User: The target is an acetyltransferase (GNAT) domain-containing protein from Microlunatus, and the binder is an antibody Fv with a heavy chain (HC) and a light chain (LC), each numbered sequentially from its first residue.
Target: MPDATSVIPVTPEVRLRPVGPSDLHDDLLHELLVWYRDRDTVRMVDGPGAELYDLGRLKAMVRYLSEHGELYLIERLTADQRWAPIGDAGLQTRAMPIVLAPAHRGGGIGRAVIGALIERARALGWPSVEVSEIFHDNLASRRAYESAGFMIVGETEHGHSYRLPLA
Starting binder: VH: EVQLVQSGAEVKKPGESLRISCKGSGYNVILREVSWVRQMPGKGLEWMGRIDTIYSEINYSPSFQGHVTLSADKSISTAYLQWSSLKASDTAIYYCARIKYGLIPPMDSWGQGTLVTVSS VL: DIQMTQSPSSLSASVGDRVTITCRASQSVGSDLNWYQQKPGKAPKLLIYAADVLQSGVPSRFSGRLSGTDFTLTISSLQPEDFATYYCQQDYSDPYTFGQGTKVEIK

A model of the two together, with the target as the first chain:
Amino acid sequence: MPDATSVIPVTPEVRLRPVGPSDLHDDLLHELLVWYRDRDTVRMVDGPGAELYDLGRLKAMVRYLSEHGELYLIERLTADQRWAPIGDAGLQTRAMPIVLAPAHRGGGIGRAVIGALIERARALGWPSVEVSEIFHDNLASRRAYESAGFMIVGETEHGHSYRLPLA
Amino acid sequence: EVQLVQSGAEVKKPGESLRISCKGSGYNVILREVSWVRQMPGKGLEWMGRIDTIYSEINYSPSFQGHVTLSADKSISTAYLQWSSLKASDTAIYYCARIKYGLIPPMDSWGQGTLVTVSS
Amino acid sequence: DIQMTQSPSSLSASVGDRVTITCRASQSVGSDLNWYQQKPGKAPKLLIYAADVLQSGVPSRFSGRLSGTDFTLTISSLQPEDFATYYCQQDYSDPYTFGQGTKVEIK
Repeated sequence: MPDATSVIPVTPEVRLRPVGPSDLHDDLLHELLVWYRDRDTVRMVDGPGAELYDLGRLKAMVRYLSEHGELYLIERLTADQRWAPIGDAGLQTRAMPIVLAPAHRGGGIGRAVIGALIERARALGWPSVEVSEIFHDNLASRRAYESAGFMIVGETEHGHSYRLPLA
Repeated sequence: EVQLVQSGAEVKKPGESLRISCKGSGYNVILREVSWVRQMPGKGLEWMGRIDTIYSEINYSPSFQGHVTLSADKSISTAYLQWSSLKASDTAIYYCARIKYGLIPPMDSWGQGTLVTVSS
Repeated sequence: DIQMTQSPSSLSASVGDRVTITCRASQSVGSDLNWYQQKPGKAPKLLIYAADVLQSGVPSRFSGRLSGTDFTLTISSLQPEDFATYYCQQDYSDPYTFGQGTKVEIK
């Protein structure tokens, strides 16, 4: 099994830092909450009409993700050479949730994180990576996953399911 | 807003076959994972199995493996629960339930239930 | 199979009472524990998922907690419409299993 506690380099300035259940303290949750209180972010994660997160709902969500796969902070290197959290990402049986804080979108970070997680899944020996739902109106995500080779495998109420074979 | 509408009550004799249905209603409804749950008269809830209509996978509870068949017709957003040979002990209410949107998949939408009565 | 043991099997309480129902898993289920309310002749209704997340549209007097394999559902101030049977259910592993139910009766 690959090193479960290792940081995954993504670019020279972006990395994935693994988060286990014991890391889910209030300071971390407050950092994540900054982007989970953004309505556009929540719409992209939970779909149209979804409620904003509070601390309790966020704790339950990240606890669930850490219990059902691998959970990561997406960190970006700052000008003073410190790693700052800019989002979160997961690798689950039928999900690869990737959430970036709004200020960090549009610069290719999401696409680079997708690539790194694909290689993590390959290192784990997975036959494929699956994303259970990408919403129709989330054009950025649709383009990023499709450009990485993901193909539509089904329709959902608000979007499509995608799959990338690894073998 | 998704409603699951189940087929009507059935009265059958032991040995007869039966298929009951669970249809998603609303605009452009897609059944994802649908679970079936049995409730015998005066008893609690029992999970029977689920069918994944996107990945075409079926998982049965061991207690129901070989006794029932789950299927679905994606073109009409309908899931089915079927017996080839009913027993009197199959008398119960049968619910279908669909998973929640998002990453955490509880059964958040339930059909109204189908009463199946098996008696001679 | 993971067995879910609910207690009590029934209770009577007055409007305004704080009611607590417990559910114990026979092995770890993480936070994969849901609570349902079922009124006579009706389908179950999801109240709480992931141990402590309130389902949309469910009144805030309902709450859930987890500690290891012990889970609780609390109704902070019982209302007349809360007369029902309550079930816990794990969705950690197949087969999904329910507790035997707790019938709540209003005095």
Every structure and every binding outcome discussed here comes from computation; none was measured in a lab. The first design makes one edit, LC A50I. In the template, A50 in CDR-L2 gives the target only a backbone H-bond to R63. Is A50I likely to make the binder stickier toward the target?

Expert: Yes, it is predicted to be stickier, so I50 joins the template. The backbone H-bond to the target's R63 stays, and the new side chain packs against A60 and Y64. A larger nonpolar side chain covering more of that surface is a plausible reason.

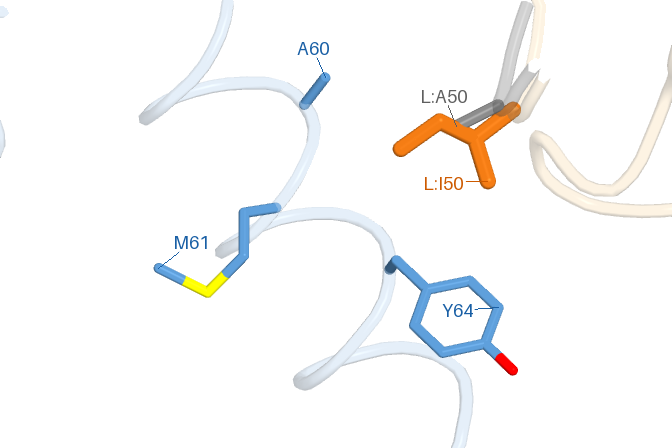
LC A50I beside target residues A60, M61 and Y64, with the old side chain in gray, the new one in orange and the target in blue. Only one of the repeated predictions is pictured each time, with dashes for its possible hydrogen bonds; some don't hold up in repeat predictions, and the text doesn't count them.

User: Next is HC I54T. I54 is in CDR-H2 and packs on the target's G154. Does the edit leave binding unchanged?

Expert: Yes, predicted binding is about the same, and the template keeps I54. T54 makes only light contact with E155, T156 and S161. Threonine is smaller and more polar than isoleucine, so this spot probably doesn't depend on a greasy side chain.

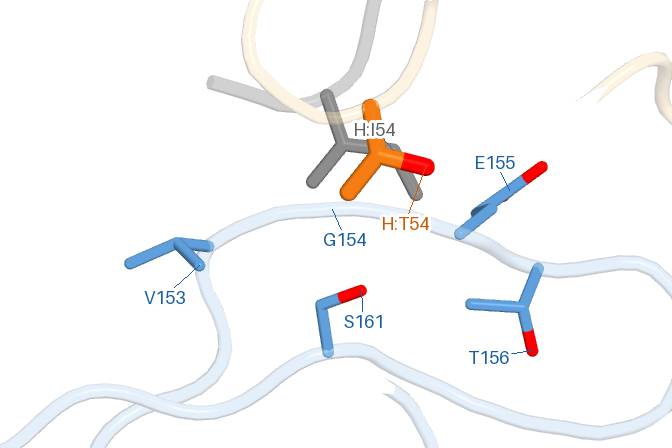
HC I54T beside target residues V153, G154, E155, T156 and S161.

User: The next design pairs two edits, HC I30Y and LC I50L. I30, in CDR-H1, packs on the target's E155 and T156. I50 packs on A60 and Y64 and has its backbone H-bond to R63. Is the pair likely to hurt the interaction?

Expert: Yes, it likely hurts it badly: the predicted drop is large, and the template stays as it was. Y30 now packs on E157 instead, while L50 keeps all the contacts I50 had. Those contacts don't account for so big a fall, and since the edits came together, neither can be blamed alone.

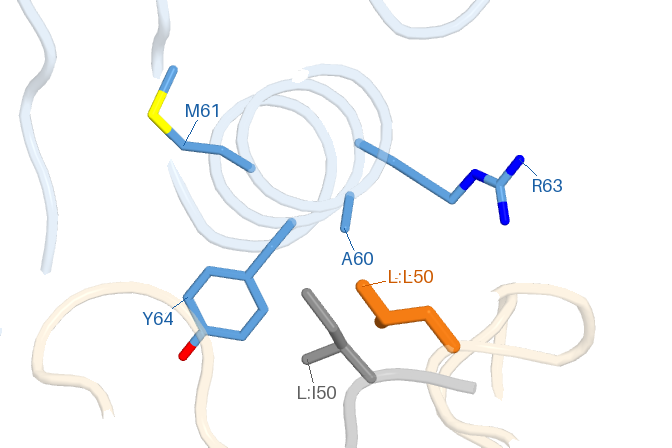
LC I50L beside target residues A60, M61, R63 and Y64.

User: Now HC Y101R. Y101 sits in CDR-H3 and packs on the target's E133 and T156. Would the edit be a gain or a loss for binding?

Expert: A loss, by the prediction, so Y101 stays in the template. R101 finds no steady partner on the target, even with the acidic E133 nearby. HC R32 forms a salt bridge with E133 in this model, but that doesn't rescue the design. The likely cost is the tyrosine's broad aromatic contact.

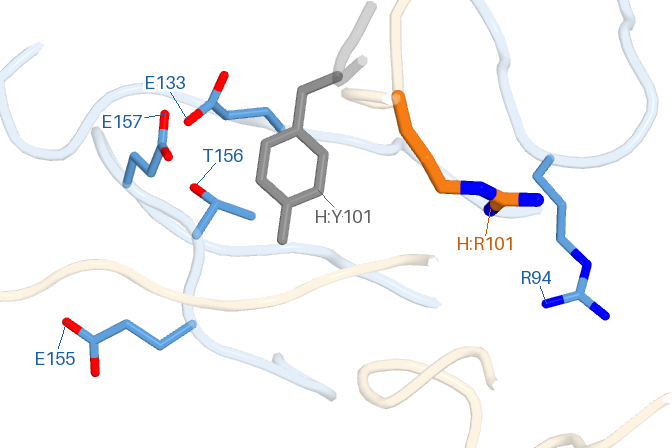
HC Y101R beside target residues R94, E133, E155, T156 and E157.

User: Back to CDR-H2 with HC I54V. I54 still packs on G154 in the template. Is the valine likely to make the binder stickier?

Expert: No, stickiness is predicted to be about the same, and the template is kept. V54 only grazes V153, E155 and S161. Valine is nonpolar like isoleucine but shorter, and the loss of reach seems to matter little here, which agrees with the threonine result.

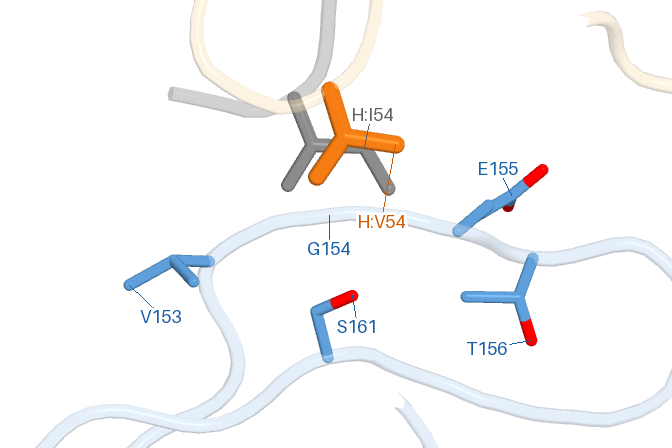
HC I54V beside target residues V153, G154, E155, T156 and S161.

User: Another pair: HC P105G and LC S31T. P105, in CDR-H3, packs on the target's Y64. S31, in CDR-L1, H-bonds to R63 and E67 through its side chain, packs on R63, and adds a backbone H-bond to E67. Does the pair leave binding unchanged?

Expert: No, predicted binding goes down, and by a lot. The template doesn't change. The model can't place this variant reliably against the target, so there are no new contacts worth reading. Nor does this design show which edit does the damage, or whether both do.

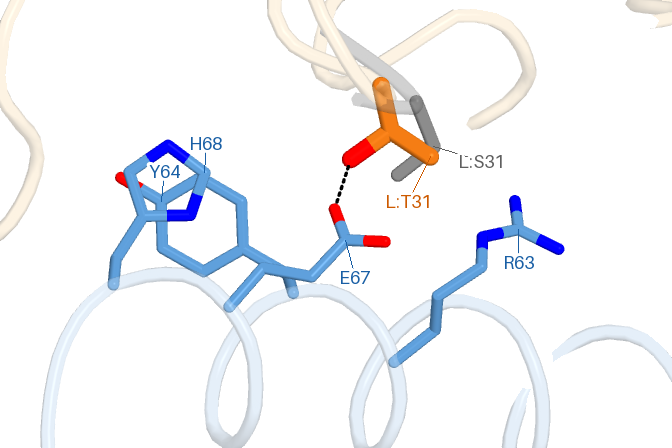
LC S31T beside target residues R63, Y64, E67 and H68.

User: Then LC G30L, next door in CDR-L1. G30 only grazes the target's E67. Is the edit likely to hurt the interaction?

Expert: No, the interaction probably stays about the same, and G30 remains in the template. L30 does pack on E67, but a nonpolar side chain gains little from a charged partner. The model also loses the salt bridge between HC D52 and the target's R94, so the extra contact comes with changes elsewhere.

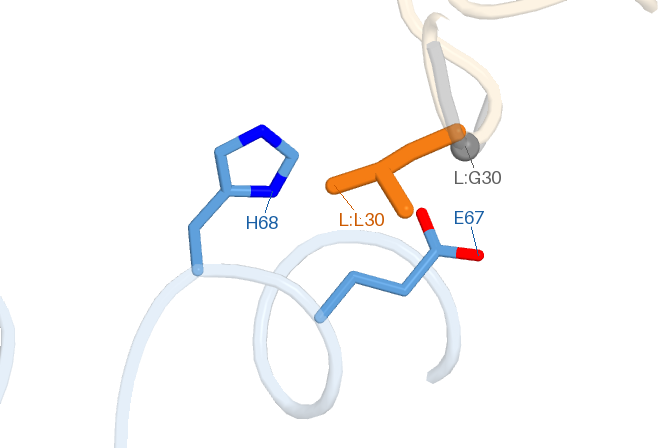
LC G30L beside target residues E67 and H68.

User: HC D52 is the subject of the next edit, D52Q. In the template this CDR-H2 residue forms a salt bridge with the target's R94. Gain or loss?

Expert: A loss is predicted, and the template keeps D52. Q52 still H-bonds to R94, but glutamine is neutral, so the attraction between opposite charges is gone. That is a reasonable explanation rather than a firm one, because the G30L model lost the same salt bridge at no predicted cost.

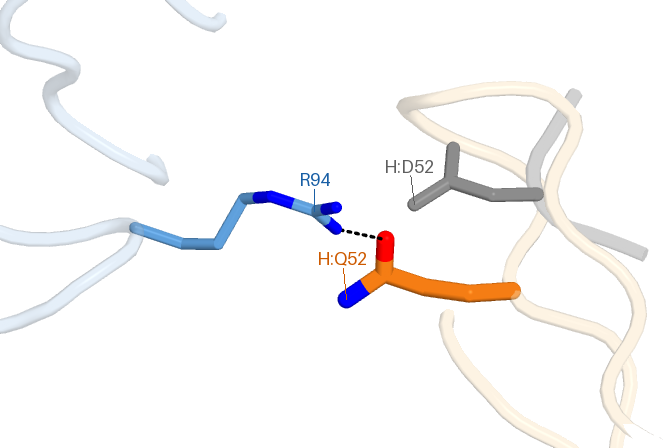
HC D52Q beside target residue R94.

User: Now HC P105G by itself, with P105 packing on the target's Y64 as before. Is it likely to make the binder stickier?

Expert: No, it is likely to be much less sticky, and P105 stays in the template. Once more the model gives no dependable placement. Glycine is the most flexible residue, so it may leave the CDR-H3 loop poorly held. This single edit is enough for a large predicted drop, though that doesn't clear S31T from the earlier pair.

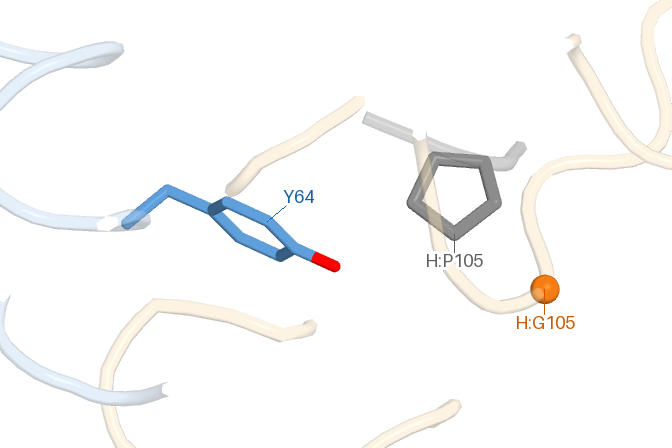
HC P105G near target residue Y64, with the variant laid onto the earlier design's pose.

User: LC S31R comes next. S31 has its side-chain H-bonds to the target's R63 and E67, plus the backbone H-bond to E67. Does arginine leave binding unchanged?

Expert: No, binding is predicted to fall sharply, and the template keeps S31. The variant has no trustworthy placement, so its contacts can't be described. Arginine is far bulkier than serine and brings a positive charge close to R63, which carries the same charge; either could be the problem.

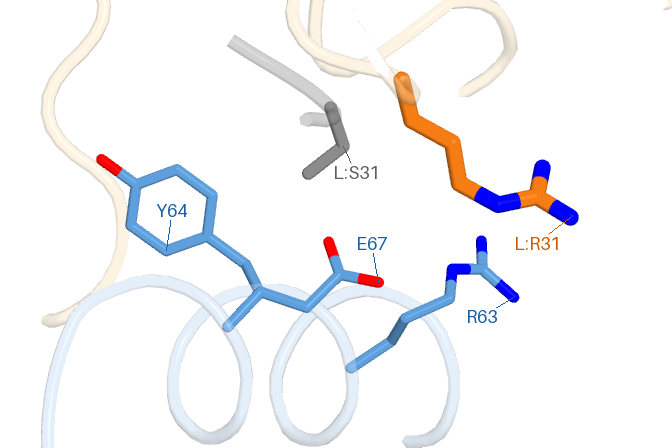
LC S31R beside target residues R63, Y64 and E67.

User: Position 105 again, this time HC P105N. P105 still packs on the target's Y64. Is asparagine likely to hurt the interaction?

Expert: No, it should actually help, according to the prediction, and N105 enters the template. Its own contacts don't show why, since N105 has no steady hold on the target in this model. Elsewhere, HC L103 now packs on V45 and HC Y55 on V153, while Y101 loses T156. Better seating of the nonpolar L103 may be part of the answer.

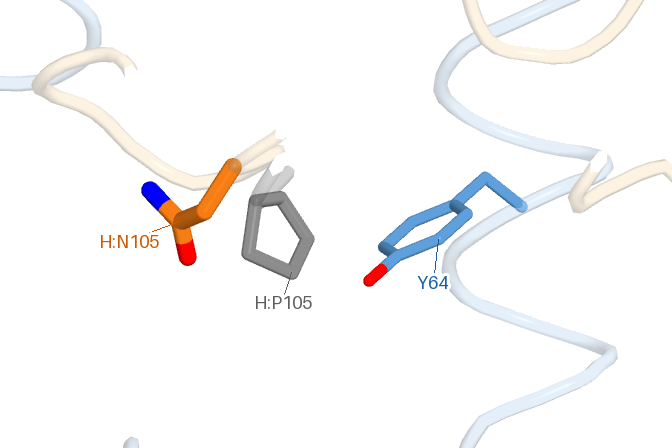
HC P105N beside target residue Y64.

User: The next design joins HC P106F with LC I50A. P106, in CDR-H3, has no steady contact with the target. I50 packs on A60 and Y64 and keeps the backbone H-bond to R63. Gain or loss?

Expert: A gain is predicted, and both edits go into the template. F106 still touches nothing steadily, and A50 gives up the packing but keeps the backbone H-bond. Across the interface, HC R32 now H-bonds to the backbone of S132, and HC Y55 H-bonds to E130. Those polar contacts may help, but the credit can't be divided between the edits. In this setting, at least, the isoleucine's packing looks dispensable.

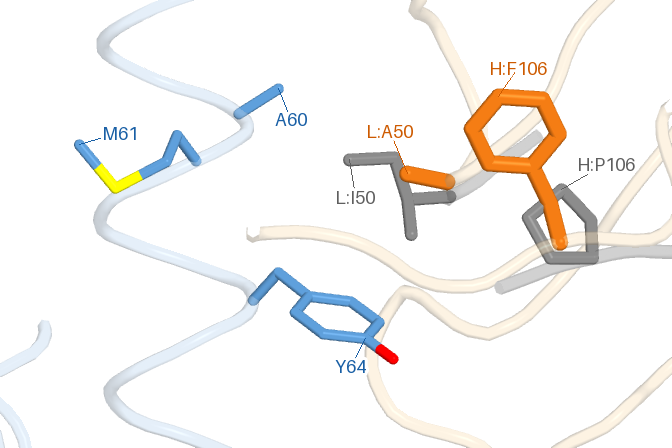
LC I50A and HC P106F, with target residues A60, M61 and Y64.

User: Two more in CDR-H3: HC N105P and HC F106K. In the current template N105 has a backbone H-bond to the target's Y64, and F106 has no steady contact. Is this pair likely to make the binder stickier?

Expert: No, it is likely less sticky, so N105 and F106 stay. P105 packs on Y64 again but without the backbone H-bond, and K106 reaches nothing steady. HC K100 also loses its H-bond to the backbone of D46, and L103 loses Y36. The missing H-bonds probably contribute, though the two edits aren't separated.

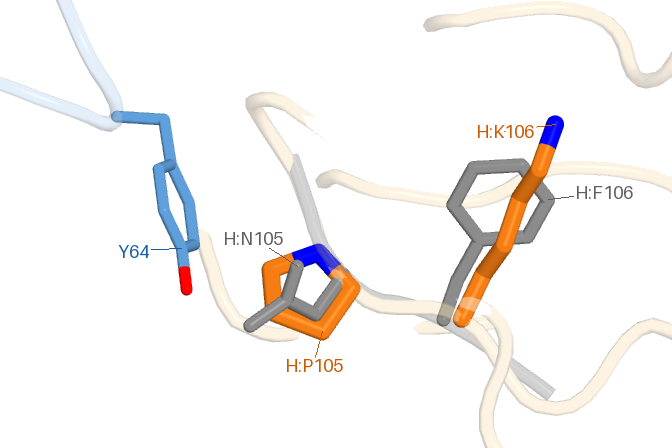
HC N105P and HC F106K beside target residue Y64.

User: Next, HC L103T with LC Y49H. L103 packs on the target's Y36, V45, M61 and P97, and its backbone H-bonds to V45 and D46. Y49, a framework residue, only brushes R57. Does the pair leave binding unchanged?

Expert: No, predicted binding goes down, and the template stands. T103 packs only on M61 and L65 and loses those backbone H-bonds, while H49 has no steady contact. Threonine is smaller and more polar, so it probably fills this largely nonpolar patch less well. L103 had far more to lose than Y49, but the edits weren't tested apart.

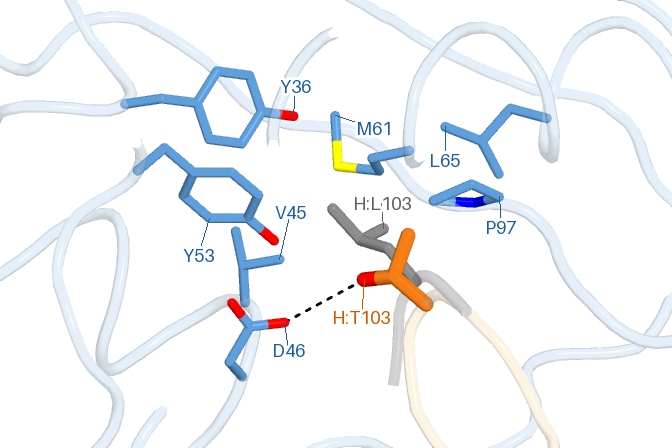
HC L103T beside target residues Y36, V45, D46, Y53, M61, L65 and P97.

User: And LC S31F? S31 still H-bonds to the target's R63 and E67 with its side chain, and to E67 with its backbone. Is phenylalanine likely to hurt the interaction?

Expert: Yes, it likely hurts it severely, so S31 stays. F31 packs on R63 and keeps the backbone H-bond to E67, but its side chain can't form H-bonds, and LC L66 loses its packing on R63. The lost polar contacts, along with the added bulk, are the likely reason.

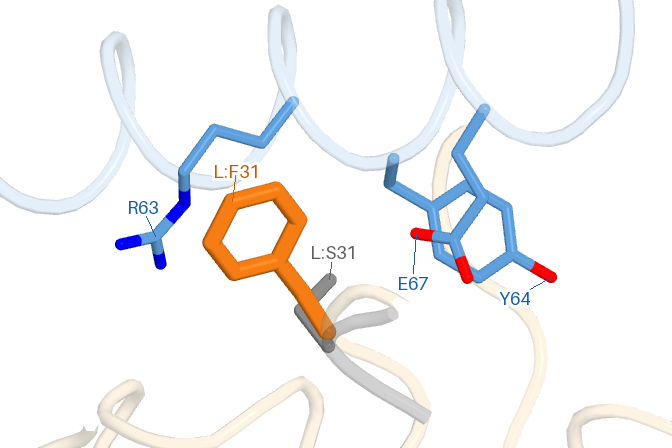
LC S31F beside target residues R63, Y64 and E67.

User: Which design comes out best overall, and what does this target want from a binder?

Expert: The best is the template set by the P106F and I50A design, predicted to bind far better than the start. Because LC position 50 went to isoleucine and back to alanine, only HC P105N and P106F separate it from the starting binder.
Final binder: VH: EVQLVQSGAEVKKPGESLRISCKGSGYNVILREVSWVRQMPGKGLEWMGRIDTIYSEINYSPSFQGHVTLSADKSISTAYLQWSSLKASDTAIYYCARIKYGLINFMDSWGQGTLVTVSS VL: DIQMTQSPSSLSASVGDRVTITCRASQSVGSDLNWYQQKPGKAPKLLIYAADVLQSGVPSRFSGRLSGTDFTLTISSLQPEDFATYYCQQDYSDPYTFGQGTKVEIK

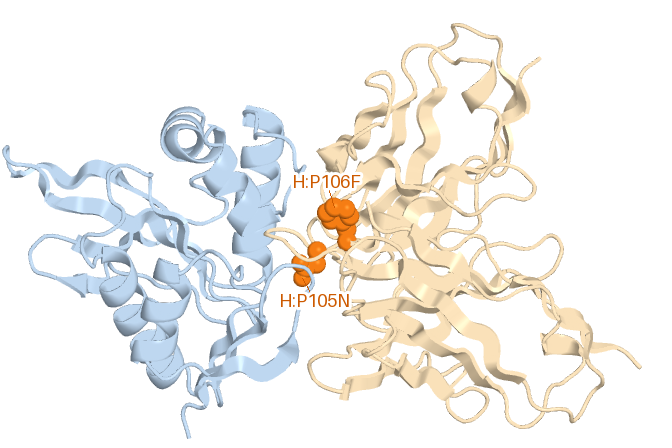
The whole final complex, with the target in pale blue, the binder in pale orange, and the side chains that differ from the start, HC N105 and F106, as orange spheres.

User: Position by position, then, what do the predictions favor?

Expert: On the target's helix around R63, Y64 and E67, they favor a small polar residue at LC 31. Serine H-bonds to both R63 and E67, while arginine and phenylalanine each bring a large predicted loss. Threonine was seen only alongside the harmful P105G, so it remains open. At LC 50 the steady feature is the backbone H-bond to R63. Isoleucine helped in the first template, yet alanine returned within a better design, so neither is a fixed rule.

The patch formed by Y36, V45, M61 and P97 suits a nonpolar side chain, and HC L103 fills it. Threonine there looks worse, with the caveat that Y49H came along. Beside it, HC 105 should not be glycine. Asparagine is predicted to beat proline, and in the final model its backbone H-bonds to Y64. F106 makes no steady contact, so its share of the gain is unknown.

R94 calls for acidic partners. HC E57 forms a salt bridge with it in the final model, and replacing D52 with neutral glutamine was predicted to cost binding. Other charge pairs, HC R98 with E157 and LC D52 with R63, look sensible to keep, though neither was tested. HC Y101 is better left aromatic than changed to arginine.

Some positions are forgiving: isoleucine, threonine and valine are predicted to be about equal at HC 54, as are glycine and leucine at LC 30. Overall, the predictions favor matching charge with opposite charge, filling the nonpolar patch, and keeping bulk away from LC 31 and glycine out of HC 105.